Side-chain swaps in a nanobody against a Lysobacter LprI-like protein

The target is the lysozyme inhibitor LprI-like N-terminal domain-containing protein from Lysobacter.

Target sequence: MTRPSYDHCLEQTEGVTPAIQECVDTEYEYQDKRLNDAYKALLTKLPQERHDGLREQQRAWIKKRDADCDTGPEPGQGQTLEANACLVDMTAARAGELEAMLAGA

Starting nanobody, numbered sequentially along the chain: EVQLVESGGGLVQPGGSLRLSCAASGRNFDRYDMGWFRQAPGKGRELVASITAGSGITYYPDSVEGRFTISRDNAKRMVYLQMNSLRAEDTAVYYCAARSRGGPPDDYDYWGQGTQVTVSS

Computed backbone of the complex, before any changes:
């Protein structure tokens, strides 16, 4: 789940593209760190034989995220913003999934 | 989906400086975190600098902090490593590497073939 501050940031842009991109970049940095922290915590808790499976799950997830959020070869500004927002949303969802796995471990 | 080619290695005296370049080809360069690694003979590969996509947050291990600076130019698809105050122990093959954002933190997917840096009198 993305943060309320992300929604607030987007509201204040009033559709101005560079401002939207800044909101997206800021939220993506947060969600990427959140995901990495959960992944590292999982590696600490899971036995060694489970580590390769987790890596393969994460690699498969990256391929799906990047495909779902693909801009194509020559995107316009709007398509780039949509793809970057897509990356934020999918990364936030995955971070939540890994945190849930961590809680059940 | 990114290919990386390093350049700029060579022989340099202790205390000298050297600038390494990494040219990237392929799509979505701006979605990759980039790193420089080095490997001295008989040793494991060691991260010496990294820079995130987006905000460009950098990291350096203590062994090189204050001496090495990583930067990137997304428009030119270039990554640079400025190395100052070089020491003999910095002698190694230096590799440019790329990590897909959201991937495992220690899992760089794409690597260059390396460039030799030799620090010697």

All structures and binding outcomes here come from computation, not measurement.

1. The first candidate swaps D to R at position 106, in the binder's CDR3, where the aspartate makes no lasting contact with the target. The swap is predicted to be deleterious relative to the starting design, which remains the parent sequence. No reliable binding geometry emerges. One possibility is that the new positive charge is repelled by nearby target R55.

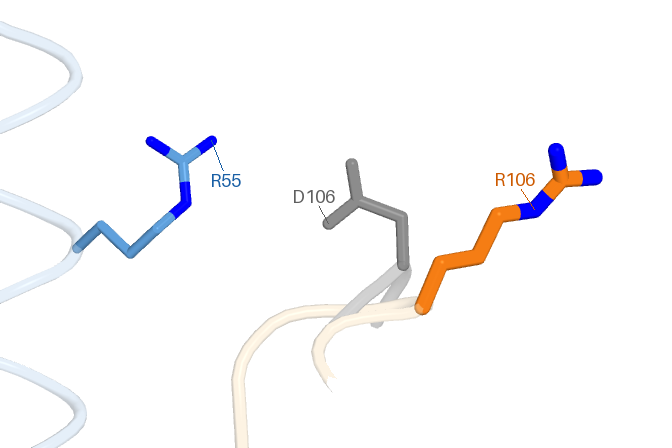
D to R at position 106 beside target R55, with the old side chain in gray, the new one in orange and target residues in blue. Each close-up shows one of several predicted models, with close polar atoms joined by dashes; some don't hold up in repeat predictions, and the text doesn't count them.

2. Next comes R to Y at position 101 in CDR3. This arginine rests against target Y28, forms salt bridges with E29 and D32, and has a backbone hydrogen bond to R65. The predicted effect is deleterious, and the candidate cannot be placed on the target with confidence. Tyrosine offers packing surface but no positive charge, which the two acidic target residues probably favor.

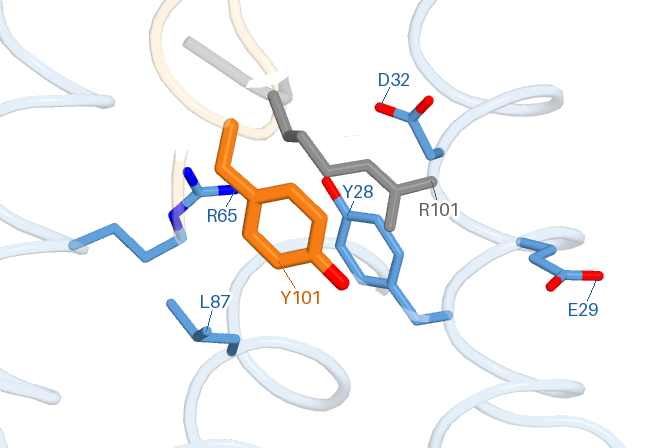
R to Y at position 101, with target Y28, E29, D32, R65 and L87.

3. The swap D to A at position 106 trims the CDR3 aspartate that lacks a stable partner. It is predicted to be neutral and is not kept. Alanine finds no partner either, although binder D109 gains a salt bridge with target R59. The negative charge at 106 thus seems dispensable here, suggesting that the earlier penalty comes from adding arginine.

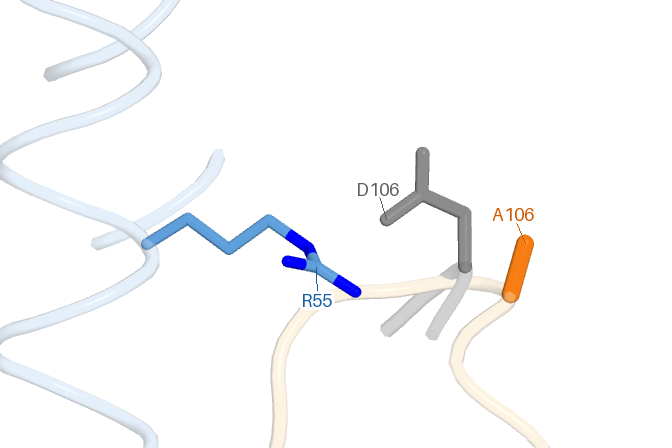
D to A at position 106, with target R55.

4. In CDR2, G to L at position 54 replaces a glycine that only grazes target E29. This candidate is predicted to be deleterious, with no dependable model of the complex. A branched hydrocarbon may be poorly suited to the polar surface around target D25 and E29.

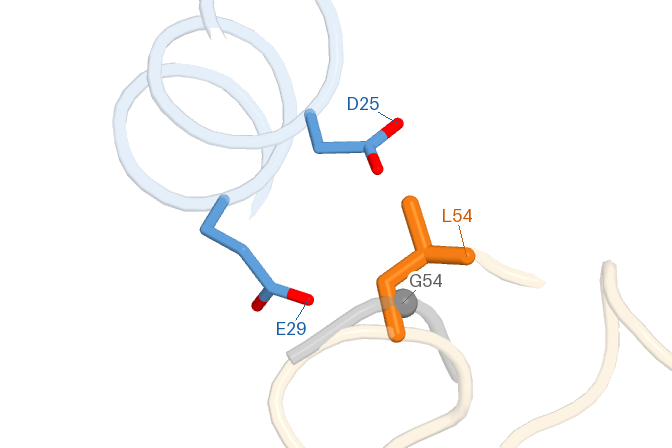
G to L at position 54, with target D25 and E29.

5. In CDR1, R to T at position 31 replaces an arginine that hydrogen-bonds to the backbone of target C69 and lies against L87. The change is predicted to be deleterious and leaves the binding mode uncertain. Threonine is probably too short to reach either partner.

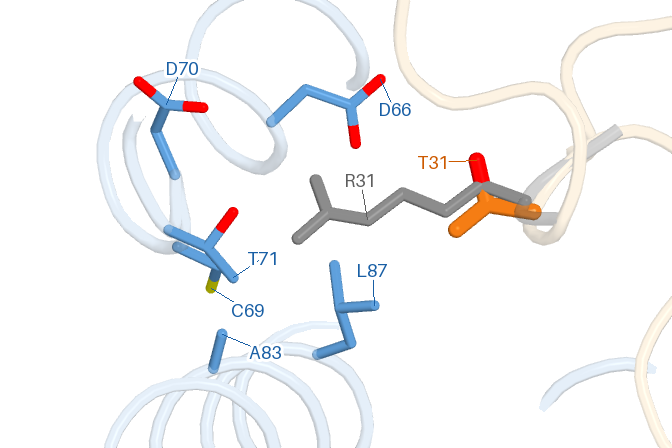
R to T at position 31, overlaid on the parent's pose, with target D66, C69, D70, T71, A83 and L87.

6. The swap G to L at position 103 adds a side chain where CDR3 only brushes target N36, Q58 and I62. It is predicted to be beneficial, and L103 enters the parent sequence. The leucine settles against target R59 and I62, while binder P105 loses its packing with target Y39 and K40. Covering the isoleucine and the aliphatic stem of the arginine plausibly outweighs that loss.

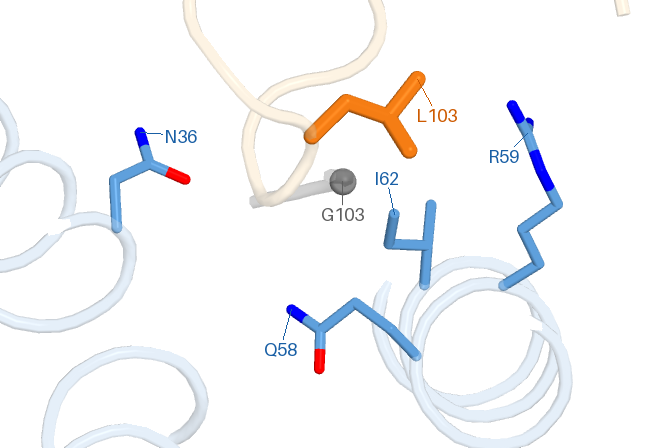
G to L at position 103, with target N36, Q58, R59 and I62.

7. Back in CDR2, T to R at position 52 replaces a threonine in marginal contact with target E29. The prediction is neutral, so the parent sequence keeps threonine. The arginine lies along target E29 and forms salt bridges with E29 and D32, and binder S55 gains a hydrogen bond to E29. However, binder R101 loses its salt bridge with target E29 and its packing against D32, and binder G102 loses its backbone hydrogen bond to D32. The two arginines appear to compete for the same acids.

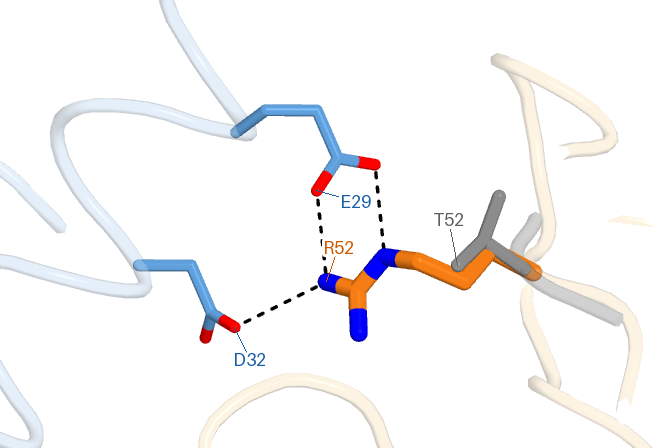
T to R at position 52, with target E29 and D32.

8. This candidate combines G to M at position 102 with L to E at position 103. The glycine makes backbone hydrogen bonds to target D32 and Q58, and the leucine covers target R59 and I62. Together the swaps are predicted to be strongly deleterious, and no convincing complex results. Methionine may crowd a close-fitting turn, or glutamate may suit I62 poorly, but the two effects cannot be separated.

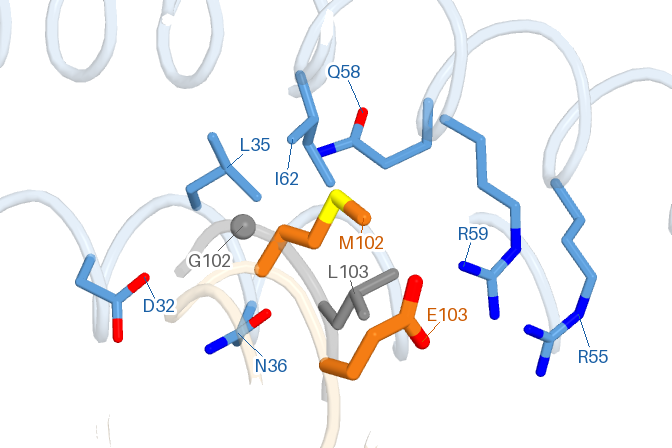
G to M at position 102 and L to E at position 103, overlaid on the parent's pose, with target D32, L35, N36, R55, Q58, R59 and I62.

9. The swap S to E at position 100 alters a CDR3 serine that lightly touches target I62. Its effect is predicted to be deleterious, and the binder's placement becomes unreliable. Repulsion from target D66 could contribute in this parent sequence, though no trustworthy contacts are available to confirm it.

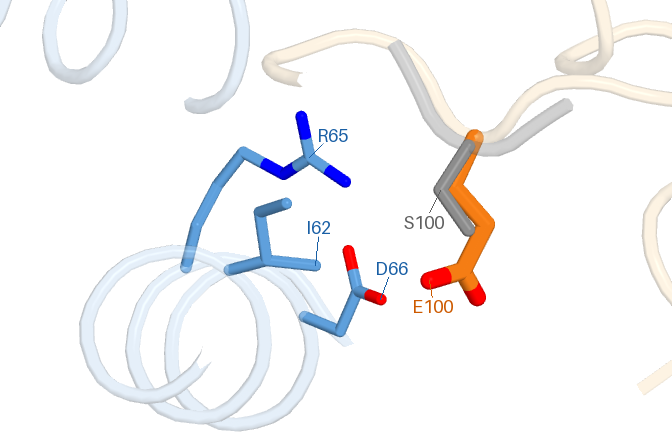
S to E at position 100, with target I62, R65 and D66.

10. Further along CDR3, D to G at position 107 replaces an aspartate that forms salt bridges with target R55 and R59. A strongly deleterious effect is predicted, without a well-defined complex. Losing both charge pairs is the likely cause, although glycine could also loosen the loop.

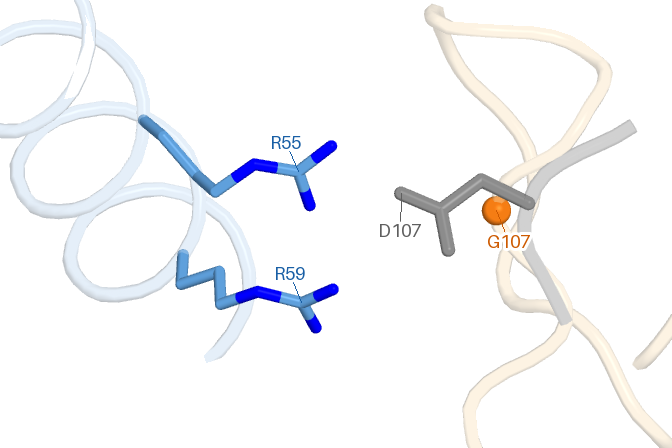
D to G at position 107, overlaid on the parent's pose, with target R55 and R59.

11. With D to A at position 107, a methyl group replaces the same side chain bridging target R55 and R59. This is also predicted to be strongly deleterious, and the binding mode is again unresolved. Since alanine lacks glycine's flexibility, the missing carboxylate is the simpler explanation for both results.

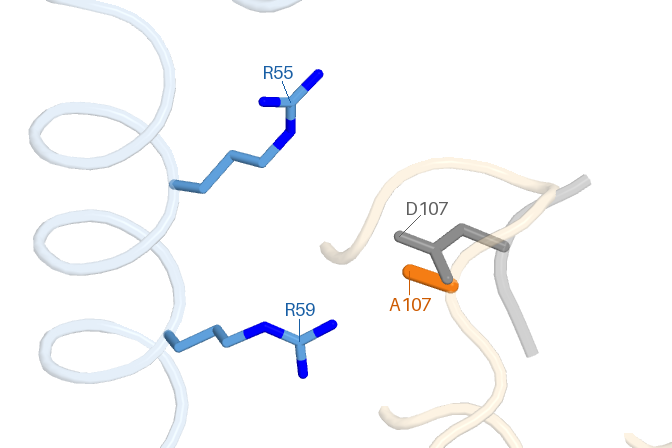
D to A at position 107, with target R55 and R59.

12. The swap G to N at position 54 changes the CDR2 glycine, which now just reaches target D25. The candidate is predicted to be beneficial and becomes the parent sequence, carrying N54 and L103. Asparagine fits against target D25 and Y28, while binder G102 loses its backbone hydrogen bond to target D32. Given the result with leucine, this site seems to have room for a side chain but to prefer a compact, polar one.

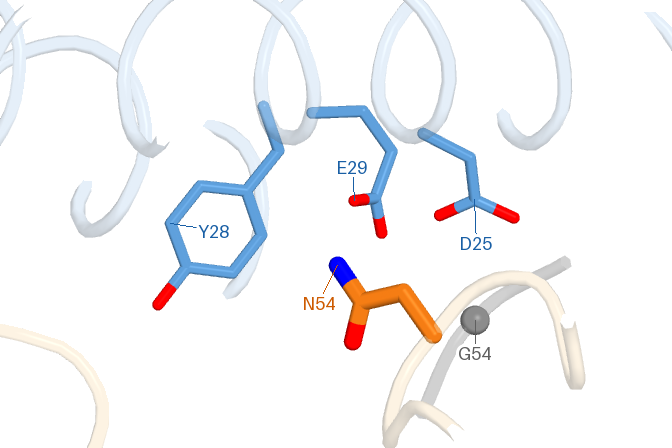
G to N at position 54, with target D25, Y28 and E29.

13. The swap T to R at position 52 returns on this parent sequence, where threonine still only skims target E29. Here it is predicted to be strongly beneficial, and R52 is carried forward. The arginine again lies along target E29 and pairs with E29 and D32, and binder I57 gains packing against E29. Binder R99 and R101 lose their salt bridges with target D32, and binder D33 comes close to that like charge. This time, however, binder R101 keeps its bridge to target E29. The only sequence difference from candidate 7 is N54, which may seat CDR2 so that the arginines can share the acidic patch.

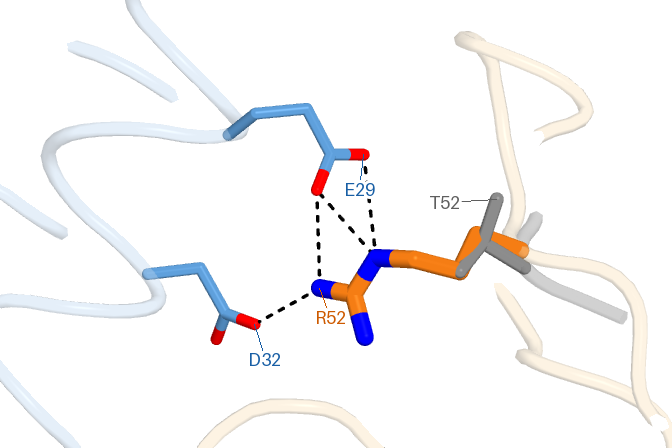
T to R at position 52 in the binder carrying N54, with target E29 and D32.

14. Two CDR3 swaps come together, S to E at position 100 and P to S at position 104. The serine at 100 rests on target I62, and the proline on target Y39. The pair is predicted to be beneficial, and both join the parent sequence. Binder E100 keeps the I62 contact despite lying near negatively charged target D66, and binder S104 hydrogen-bonds to target R55. New hydrogen bonds link binder N54 to target N84 and the binder L103 backbone to target Y39, while binder R99 regains its bridge to target D32. Binder P105 loses its packing with target N36, and binder D107 its bridge to target R55. Removing proline may let the loop resettle, but neither swap can take the credit, since E100 is tested alone only on an earlier parent.

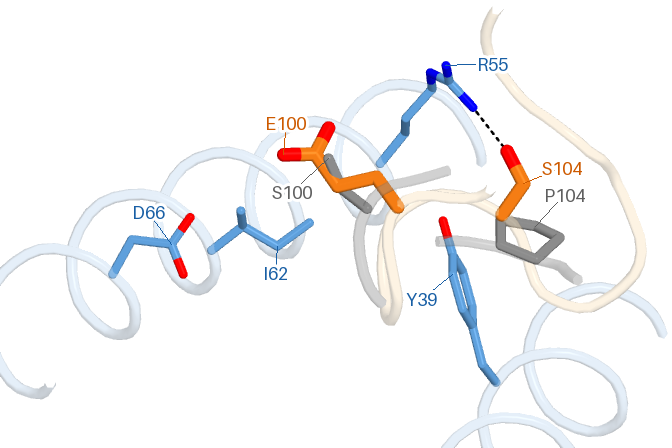
S to E at position 100 and P to S at position 104, with target Y39, R55, I62 and D66.

15. This candidate pairs R to Y at position 31 with R to K at position 101. Binder R31 forms a salt bridge with target D66, hydrogen-bonds to the C69 backbone and touches L87. Binder R101 lies against target Y28 and D32, pairs with E29 and has a backbone hydrogen bond to R65. The combination is predicted to be strongly deleterious, with no credible docked arrangement. Tyrosine removes a charge, while lysine keeps one but lacks arginine's flat guanidinium group, so either or both could be responsible.

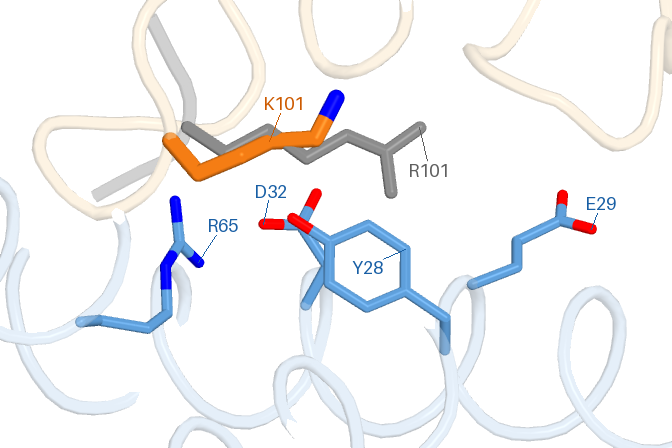
R to K at position 101, with target Y28, E29, D32 and R65.

16. The swap R to Y at position 52 replaces the arginine that lies along target E29 and pairs with E29 and D32. The predicted outcome is strongly deleterious, and the complex is no longer modelled reliably. Bulk alone seems insufficient here, which points to the positive charge as the useful feature.

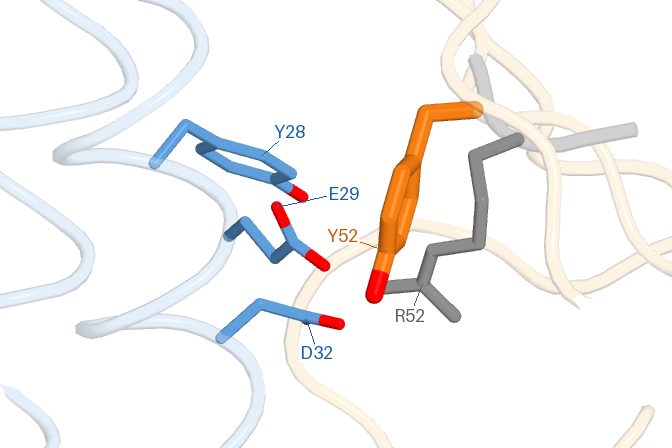
R to Y at position 52, with target Y28, E29 and D32.

The best design overall is candidate 14, which carries R52, N54, E100, L103 and S104. Together these swaps are predicted to be strongly beneficial relative to the start, and the interface is modelled with confidence.

Final sequence: EVQLVESGGGLVQPGGSLRLSCAASGRNFDRYDMGWFRQAPGKGRELVASIRANSGITYYPDSVEGRFTISRDNAKRMVYLQMNSLRAEDTAVYYCAARERGLSPDDYDYWGQGTQVTVSS

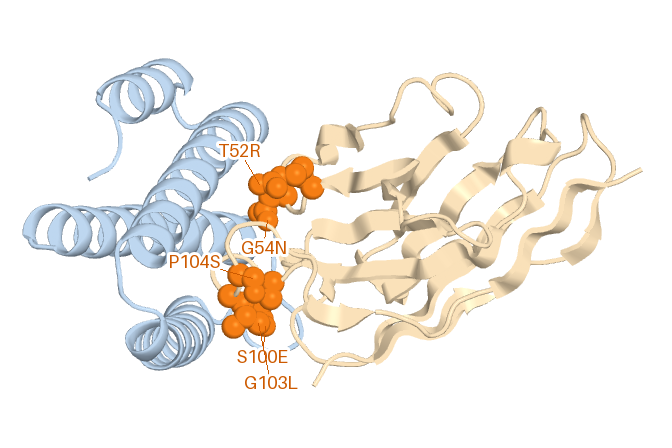
The final complex, with the target in pale blue, the binder in pale orange and the side chains that differ from the start as orange spheres.

The predictions favor a binder that meets target E29 and D32 with arginines at positions 52 and 101, supported by binder R99. The benefit of R52 appears alongside a compact, polar asparagine at 54, which reaches target Y28 and N84. They also favor arginine at 31, long enough to engage target D66, C69 and L87.

In CDR3, the predictions favor leucine at 103 against target I62, next to a retained glycine at 102, with E100 and S104 supported only as a pair. Aspartate at 107 is worth keeping, since its removal is predicted to be very costly when it bridges target R55 and R59, although those bridges are absent from the final model. There, binder P105 rests on target Y39, K40 and L43, and binder D106 pairs with K40. The predictions argue against uncharged replacements for the arginines at 31, 52 and 101, leucine at 54, arginine at 106, and methionine at 102 combined with glutamate at 103.